# Reading the surface of a Frankiaceae response regulator

Let's begin with the surface our binder covers. It is a largely helical patch on a response regulator transcription factor from Frankiaceae, and our sequence may represent just one domain of that protein. An alanine and a tyrosine sit among polar and charged side chains, with arginine especially prominent. The binder is a minibinder of 77 residues.

Here is the target: MLRGLLAEETKTVGRLTLTPRELEVLAQVSLGLSNVETARRLTVSPETVKAYLRSIMRKLGVRNRTAAVHAARQMGMLP

And here is the starting design: MSIEERVLDLVDLLEDVVKDLGGNKDKAANIIVAMEEDELSKKYSPSEIEEIKEERKKKYKKSRKELVEYLKEVFSQ

This is the structural model for those sequences.
């Protein structure tokens, strides 16, 4: 019986890994929610949502939230 | 990602948030601390989190050099 070795697949490109909270923010944004609506759902301020989106945009190398959603979908991070 | 890269990414984010807020370092520090609180709540009690938040708010208003040195210590555990 062979002992399986975990074939890791992750290829983290350094700073390109979104945190679980960043993924939650981006998921709400991808559904069309505003920063205020997203803030309410995640129990943070709208300014904090904006800071999350800036962090996401830096990590994905994009300049606006629409591009962030598109990039995340292309990379399989969102449905 | 190395500890230094993580530290510089956070410091650069803080500086971007300060710029977005017209130079308001107090508000920017509060925002970054709020982002950290979500992660800290997974490991720490509420009273421990309050102590960490107060320390971070102070450090986020220090010079870049002081902040980088502080965060390198923090992220090395």
């Amino acid at each position: 019986m062979l002992r399986g070795l975990l074939a890791e697949e992750t290829k983290t490109v350094g700073r390109l890994t979104l945190t679980p909270r960043e993924l939650e923010v981006l998921a709400q944004v991808s559904l069309g929610l505003s920063n205020v609506e997203t803030a309410r759902r995640l129990t943070v301020s709208p300014e904090t949502v904006k800071a999350y989106l800036r962090s996401i945009m830096r990590k994905l190398g994009v300049r606006n939230r629409t591009a962030a959603v598109h990039a995340a979908r292309q990379m399989g991070m969102l449905p | 990602m190395s500890i230094e890269e993580r530290v510089l990414d956070l410091v650069d984010l803080l500086e971007d948030v300060v710029k977005d807020l017209g130079g308001n370092k107090d508000k920017a520090a509060n925002i970054i601390v709020a982002m950290e609180e979500d992660e800290l709540s997974k490991k720490y009690s509420p009273s421990e989190i309050e102590e960490i938040k107060e320390e971070r708010k102070k450090k986020y208003k220090k010079s870049r050099k002081e902040l980088v040195e502080y965060l390198k210590e923090v992220f090395s555990q």

At the outset, the binder's first helix sets D12, D16 and D20 against the target's R54 and R58, while binder L13 rests on target R54 and S55. From the second helix, K27 and I31 meet target E47, M35 covers target A51 and Y52, and D38 reaches target R21 and Y52.

All the structures and binding effects here are computed estimates that experiments would have to confirm. A script chooses the substitutions, and each mutant is built on and compared with the best design so far, which I'll call the template.

## Helix 2 and its surroundings

We start with M35N, and its predicted effect on binding is strongly negative. In the template, this methionine lies over target A51 and Y52 and makes a backbone hydrogen bond to Y52. With asparagine, the binder cannot be placed reliably. A short, polar amide is probably a poor cover for a methyl group and an aromatic ring.

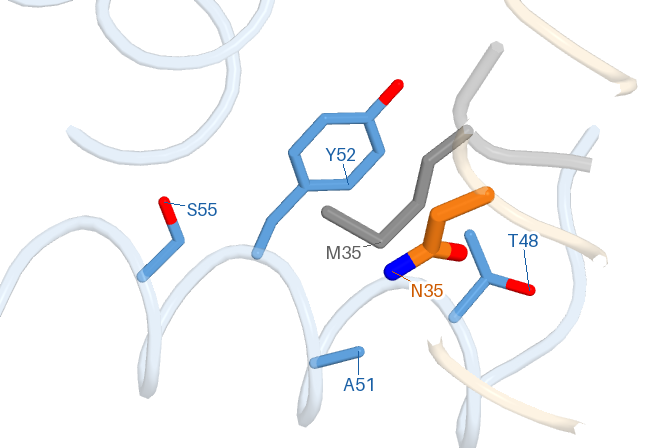
M35N is overlaid on the template's pose beside target T48, A51, Y52 and S55, with the old side chain gray, the new one orange and target residues blue. Here and below, any dashes link polar atoms that lie close in one sampled model; some don't hold up in repeat predictions, and the text doesn't count them.

Given R6A, predicted binding rises. Neither arginine nor alanine at this helix 1 position keeps in contact with the target, and binder D38 actually loses its hydrogen bond to target Y52, so the contacts don't explain the gain. Removing a positive charge may help opposite an arginine-rich surface. R6A goes into the template.

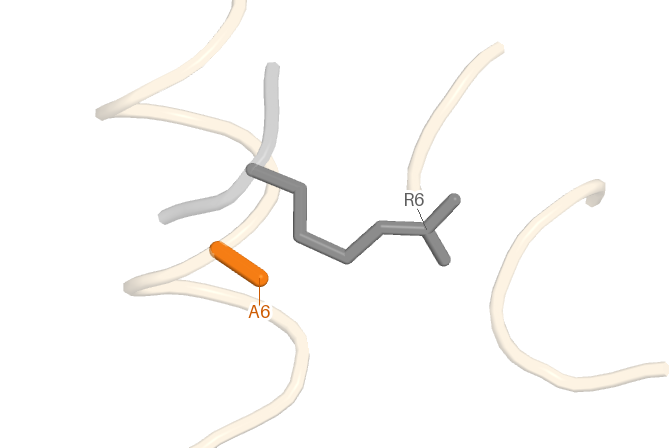
R6A is shown with no target residue near enough to draw.

If the binder takes on S41G, its engagement with the target will likely be severely impaired. This helix 2 position makes no lasting contact before or after. Glycine gives a backbone extra freedom and tends to destabilize helices, so I suspect the cost lies in the binder's own structure.

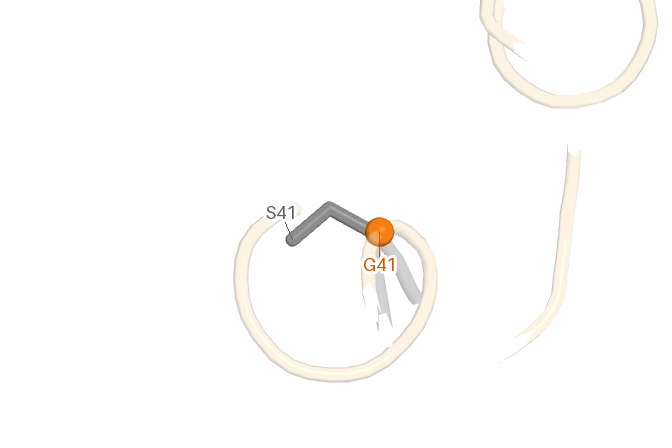
The S41G site appears without target residues, as none is close by.

A binder with I31A, D38N and K42R is a far weaker predicted hit than the template. Alanine gives up the isoleucine's contact with target E47 and T48. Asparagine loses the salt bridge to target R21 and only grazes target P20, while position 42 loses its own faint contact with that proline. The binder also moves. Lost bulk and lost charge could both matter, but we can't separate them.

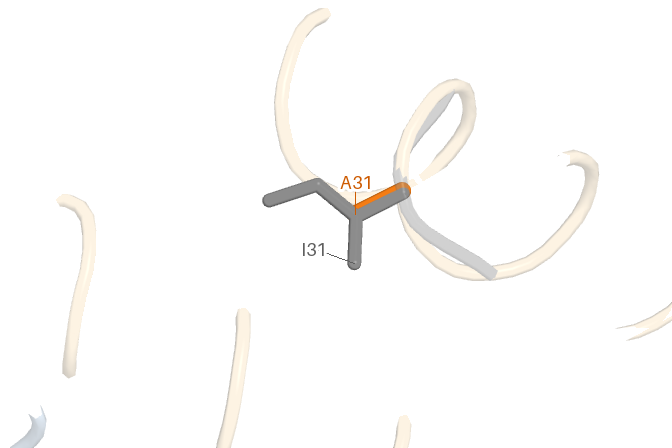
I31A is shown with the old binder overlaid on the new pose and no target residue in drawing range.

## Helix 1, the basic patch and the supporting helices

Together, L13I, L21K and I31V have a strongly negative predicted effect. In the template, L13 rests against target R54 and S55, L21 against target E47, and I31 against target E47 and T48. The mutant has no dependable placement. One side chain branches differently, one gains a charge and one shortens, and any of these could spoil the nonpolar fit.

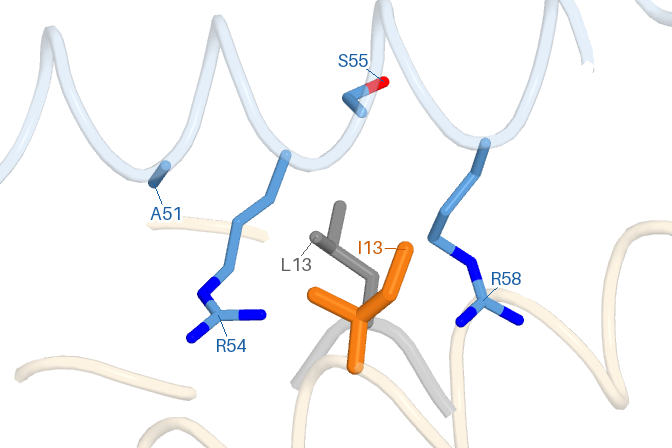
L13I is superimposed on the template's pose, next to target A51, R54, S55 and R58.

With E51K in the binder's third helix, predicted binding drops sharply. Neither side chain holds on to the target, yet the binder settles in a different position. The contacts offer no explanation. Reversing the charge might disturb the binder's internal charge pairs, or make it less attractive to a basic surface.

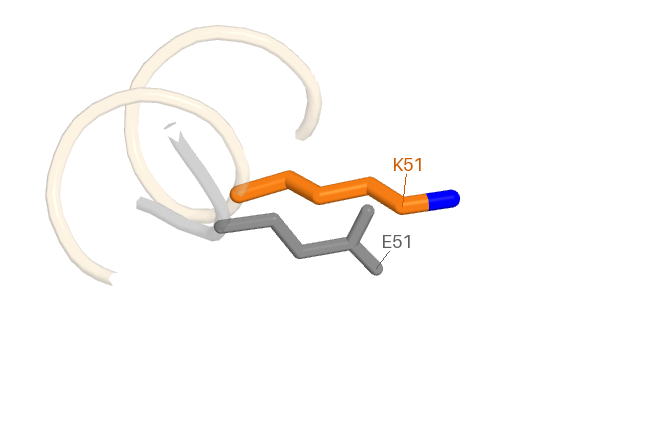
Binder substitution E51K is shown with no target residue close enough to include.

Should the binder take on D20Y, we expect its engagement to be badly impaired. The aspartate forms a salt bridge with target R54. Tyrosine instead lies against target K50 and R54 and hydrogen bonds to the backbone of target E47 and A51. That sounds generous, but the binder is displaced, and its D16 loses the salt bridge to target R58. The new contacts apparently cannot repay the lost charge pairing.

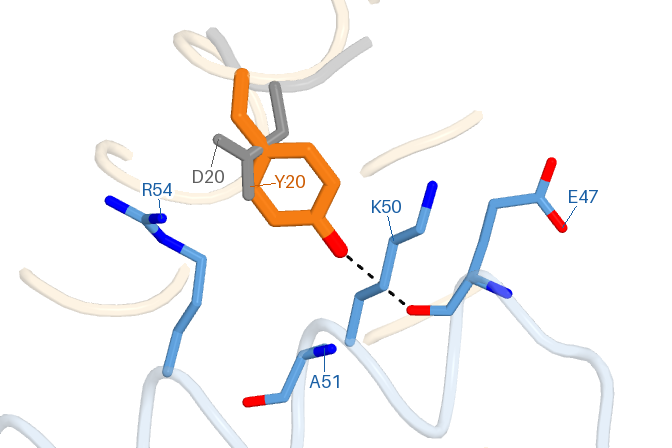
D20Y is shown among target E47, K50, A51 and R54.

The mutant with D9E, D16E and E39S is predicted to be a hit comparable to the template. Position 9 goes from grazing target R58 to forming a salt bridge with it. Position 16 keeps its contact with target R54 and its bridge to R58, and position 39 trades target T19 for G4.

As the binder repositions, its A6, L13 and F75 pick up contacts with target L6, R58 and R3, respectively. Notice that extra contacts need not add up to a better design. The template stays as it is.

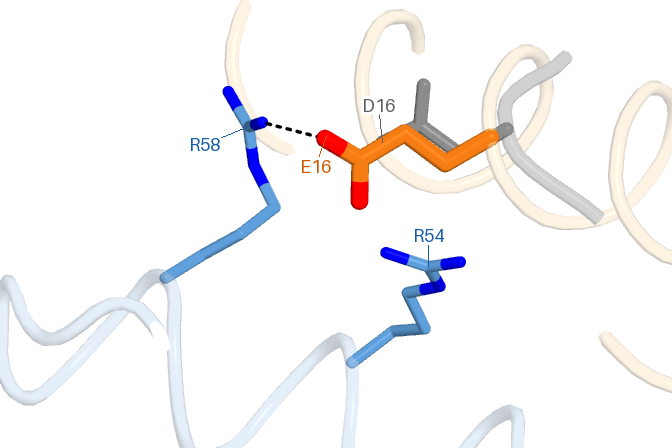
D16E is shown with target R54 and R58.

Now take D9H, D16E and A29V, whose combined predicted effect is positive. Where aspartate only brushed target R58, histidine lies against target R58 and K59 and hydrogen bonds to target S55. Binder E16 keeps the aspartate's partners, position 29 stays clear of the target, and the binder adjusts its position.

Histidine is an appealing explanation, since its ring can lie along basic side chains while offering a polar nitrogen. But this mutant doesn't isolate it. All three substitutions enter the template.

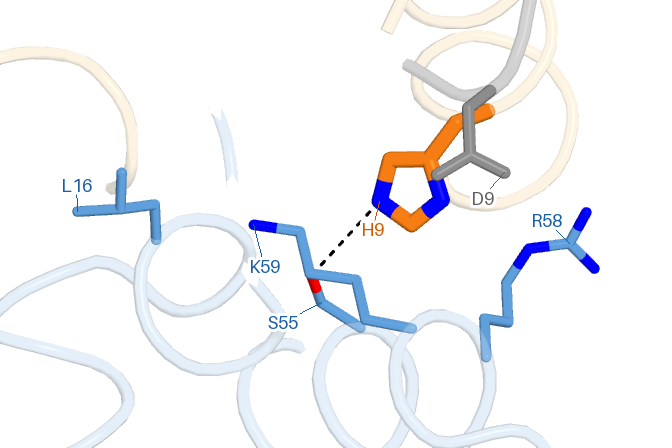
D9H is shown alongside target L16, S55, R58 and K59.

Given H9K, E16R and D20E, predicted binding falls steeply. The template has H9 against target S55, R58 and K59, E16 bridging to target R58, and D20 bridging to target K50 and R54. No convincing complex emerges for the mutant. New positive charges facing this basic patch suggest repulsion, although the longer acid at position 20 may contribute too.

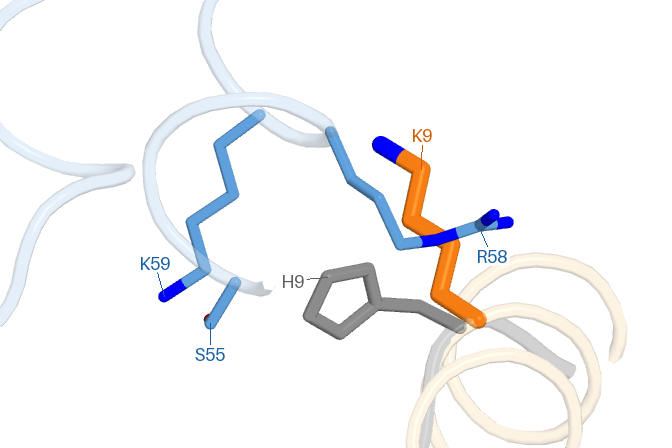
H9K is overlaid on the template's pose near target S55, R58 and K59.

## Helix 2 beside the target's tyrosine

If the binder takes on M35D, its engagement will likely be greatly impaired. The methionine covers target A51 and Y52, and with aspartate the model finds no trustworthy arrangement. Asparagine fared similarly, which suggests that this spot wants length and nonpolar surface. An acid seems unwelcome here, however basic the neighboring patch.

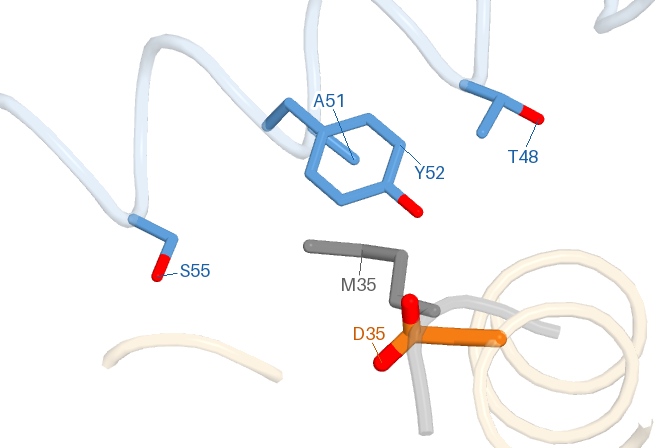
M35D is laid over the template's pose, with target T48, A51, Y52 and S55.

Next door, a binder with A34I is a stronger predicted hit than the template. Alanine just brushes target Y52, while isoleucine lightly reaches target V44 and T48 as well. The binder reseats, bringing its L13 against target R58 but losing the hydrogen bond from H9 to target S55 and the salt bridge from K27 to target E47. Extra nonpolar bulk may improve the overall fit, though its own contacts are faint. A34I joins the template.

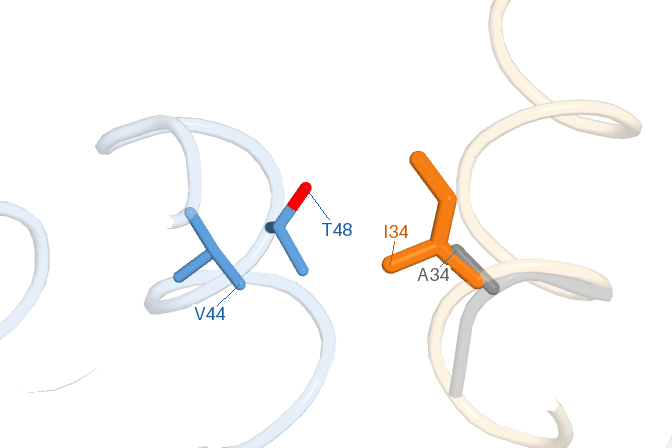
A34I is shown beside target V44 and T48.

## Around the rim of the interface

The predicted effect of E5K is about neutral. The glutamate, early in helix 1, has no regular partner on the target, and lysine merely skims target L16. Binder H9 regains its hydrogen bond to target S55 and binder E16 leans on target R54, while binder L13 lets go of target R58. This peripheral site seems to tolerate a positive charge, so charge effects appear to depend on location. We keep E5.

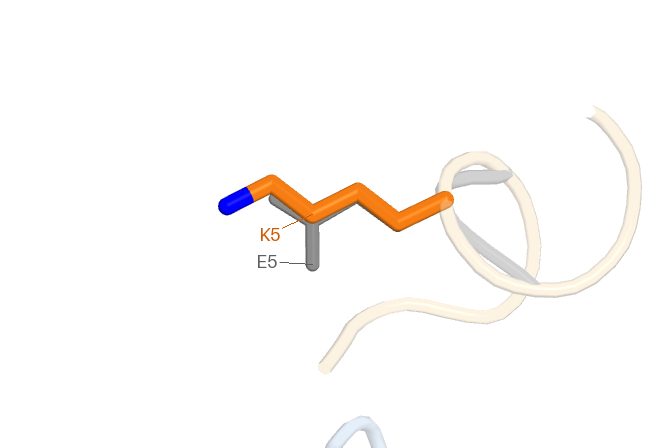
E5K is shown with the old binder superimposed on the new pose and no target residue near enough to draw.

With L21Y, predicted binding drops a long way. Both side chains lie against target E47, but other contacts change. Binder L13, V17 and D20 lose close contact with target R58, A51 and K50, respectively, although binder H9 and M35 recover hydrogen bonds to target S55 and Y52. The larger ring may keep helix 1 from sitting snugly.

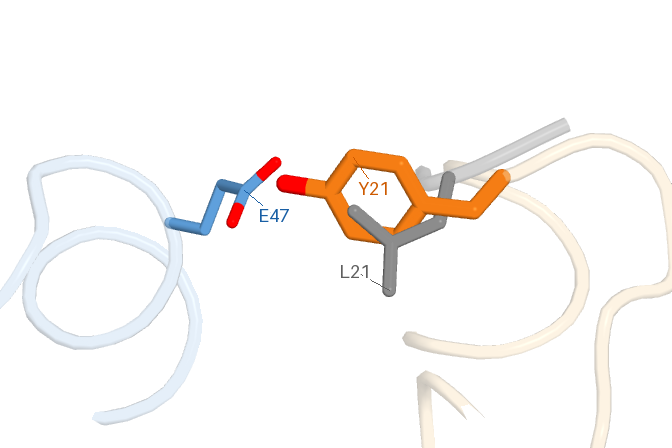
L21Y is shown next to target E47.

If the binder takes on K27R, its engagement is expected to suffer severely. This helix 2 lysine now makes only glancing contact with target E47, yet the arginine mutant cannot be positioned with confidence. So light a contact doesn't explain so large a loss. Evidently, keeping the charge does not make a substitution safe.

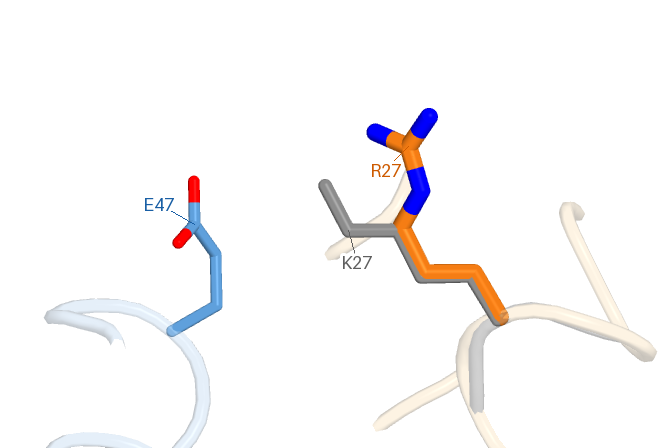
K27R is overlaid on the template's pose beside target E47.

A binder with H9T is a weaker predicted hit than the template. Histidine lies along target R58 and K59, whereas threonine scarcely reaches R58. The binder moves, and its L13 loses target R58. On helix 2, K27 regains its salt bridge to target E47, D38 hydrogen bonds to target Y52, and E39 meets target T19, but these don't compensate. Here we do isolate position 9, and the histidine's greater reach seems useful.

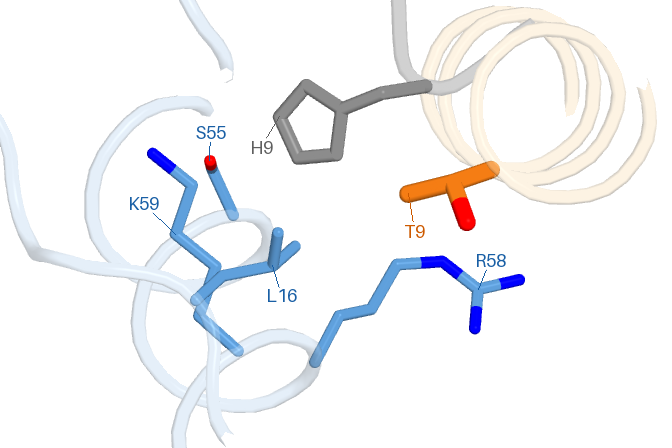
H9T is shown with target L16, S55, R58 and K59.

The predicted effect of D38Q is strongly negative. In this template the aspartate only skirts target R21, though it formed a salt bridge there in earlier designs. With glutamine, no reliable binding arrangement appears. The negative charge may matter even without a steady bridge, which would also fit the mutant containing D38N, but the faint contact alone can't account for the loss.

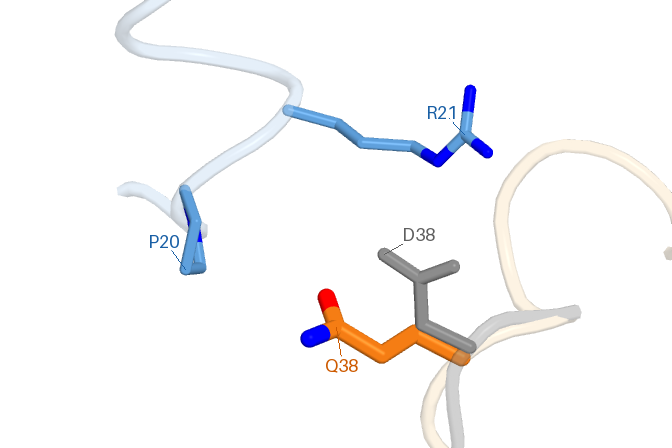
D38Q is superimposed on the template's pose near target P20 and R21.

Given I3E, K27R and E54S, predicted binding plunges. Binder I3 and E54 have no consistent target contacts in the template, K27 just reaches target E47, and the mutant's placement is unresolved. K27R did comparable damage alone, so it may be sufficient here, and we learn little about its companions.

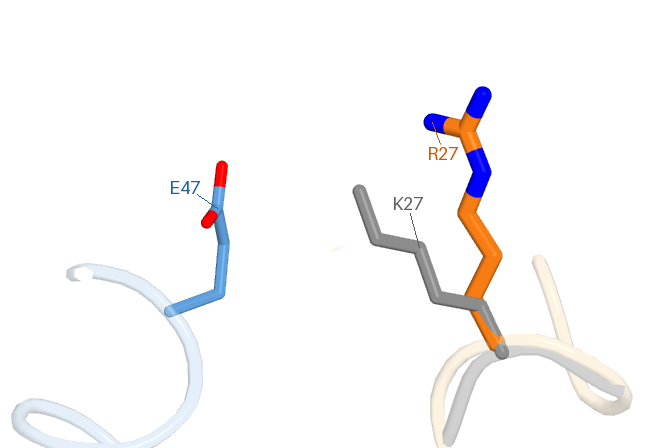
K27R from this combination is laid onto the template's pose, with target E47.

If the binder takes on M1F, L13Q and D20W, its engagement will likely be heavily impaired. In the template, M1 rests on target L16, L13 spans target R54, S55 and R58, and D20 bridges to target K50 and R54. The mutant yields no credible complex. An aromatic ring replacing D20 recalls D20Y, but making position 13 polar or changing the terminal residue could also be costly.

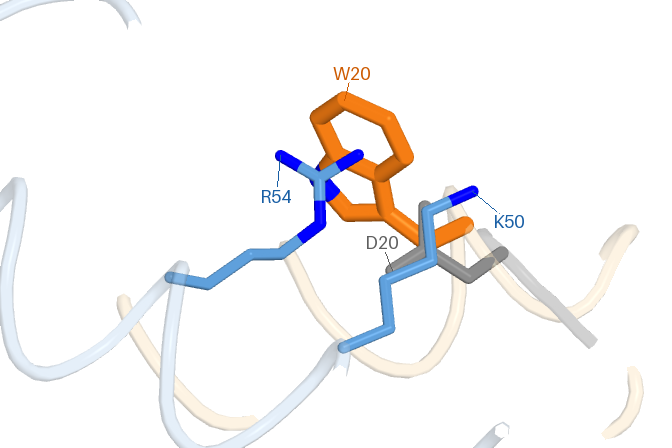
D20W is overlaid on the template's pose beside target K50 and R54.

## The interface as a whole

The best design is the template carrying R6A, D9H, D16E, A29V and A34I. It is predicted to bind far better than the starting design, and its interface is modelled with confidence.

Its sequence is: MSIEEAVLHLVDLLEEVVKDLGGNKDKAVNIIVIMEEDELSKKYSPSEIEEIKEERKKKYKKSRKELVEYLKEVFSQ

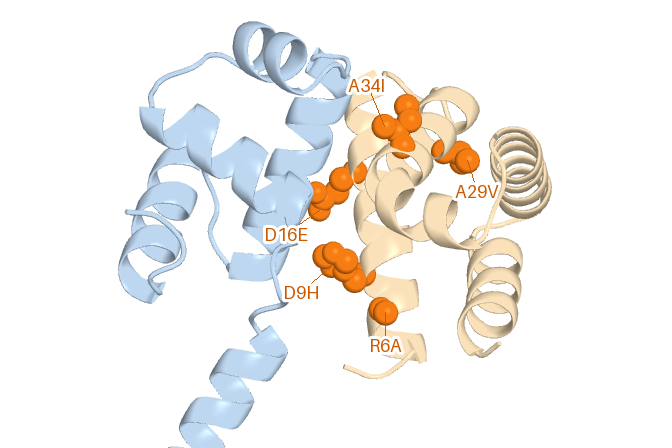
The whole final complex has the target in pale blue, the binder in pale orange and the side chains that differ from the start as orange spheres.

So what does this target want? The predictions favor acids along helix 1, with binder D12, E16 and D20 facing the target's K50, R54 and R58. They favor histidine over threonine at position 9, against target R58 and K59.

Alongside those polar residues, they favor a closely fitted nonpolar surface: binder L13 against target R54, S55 and R58, V17 over target A51, L21 and I31 by target E47, and M35 across target A51 and Y52. Isoleucine is preferred to alanine at binder position 34, and alanine to arginine at position 6. Binder K27 and D38 are best retained, light as their contacts are.

The predictions argue against short polar side chains at binder position 35, aromatic rings at 20 or 21, and, more tentatively, positive charges facing the basic patch. Away from the interface, they also disfavor glycine at binder position 41 and lysine at 51. What they favor overall is acids opposite the target's basic residues, with nonpolar side chains of the appropriate size close beside them.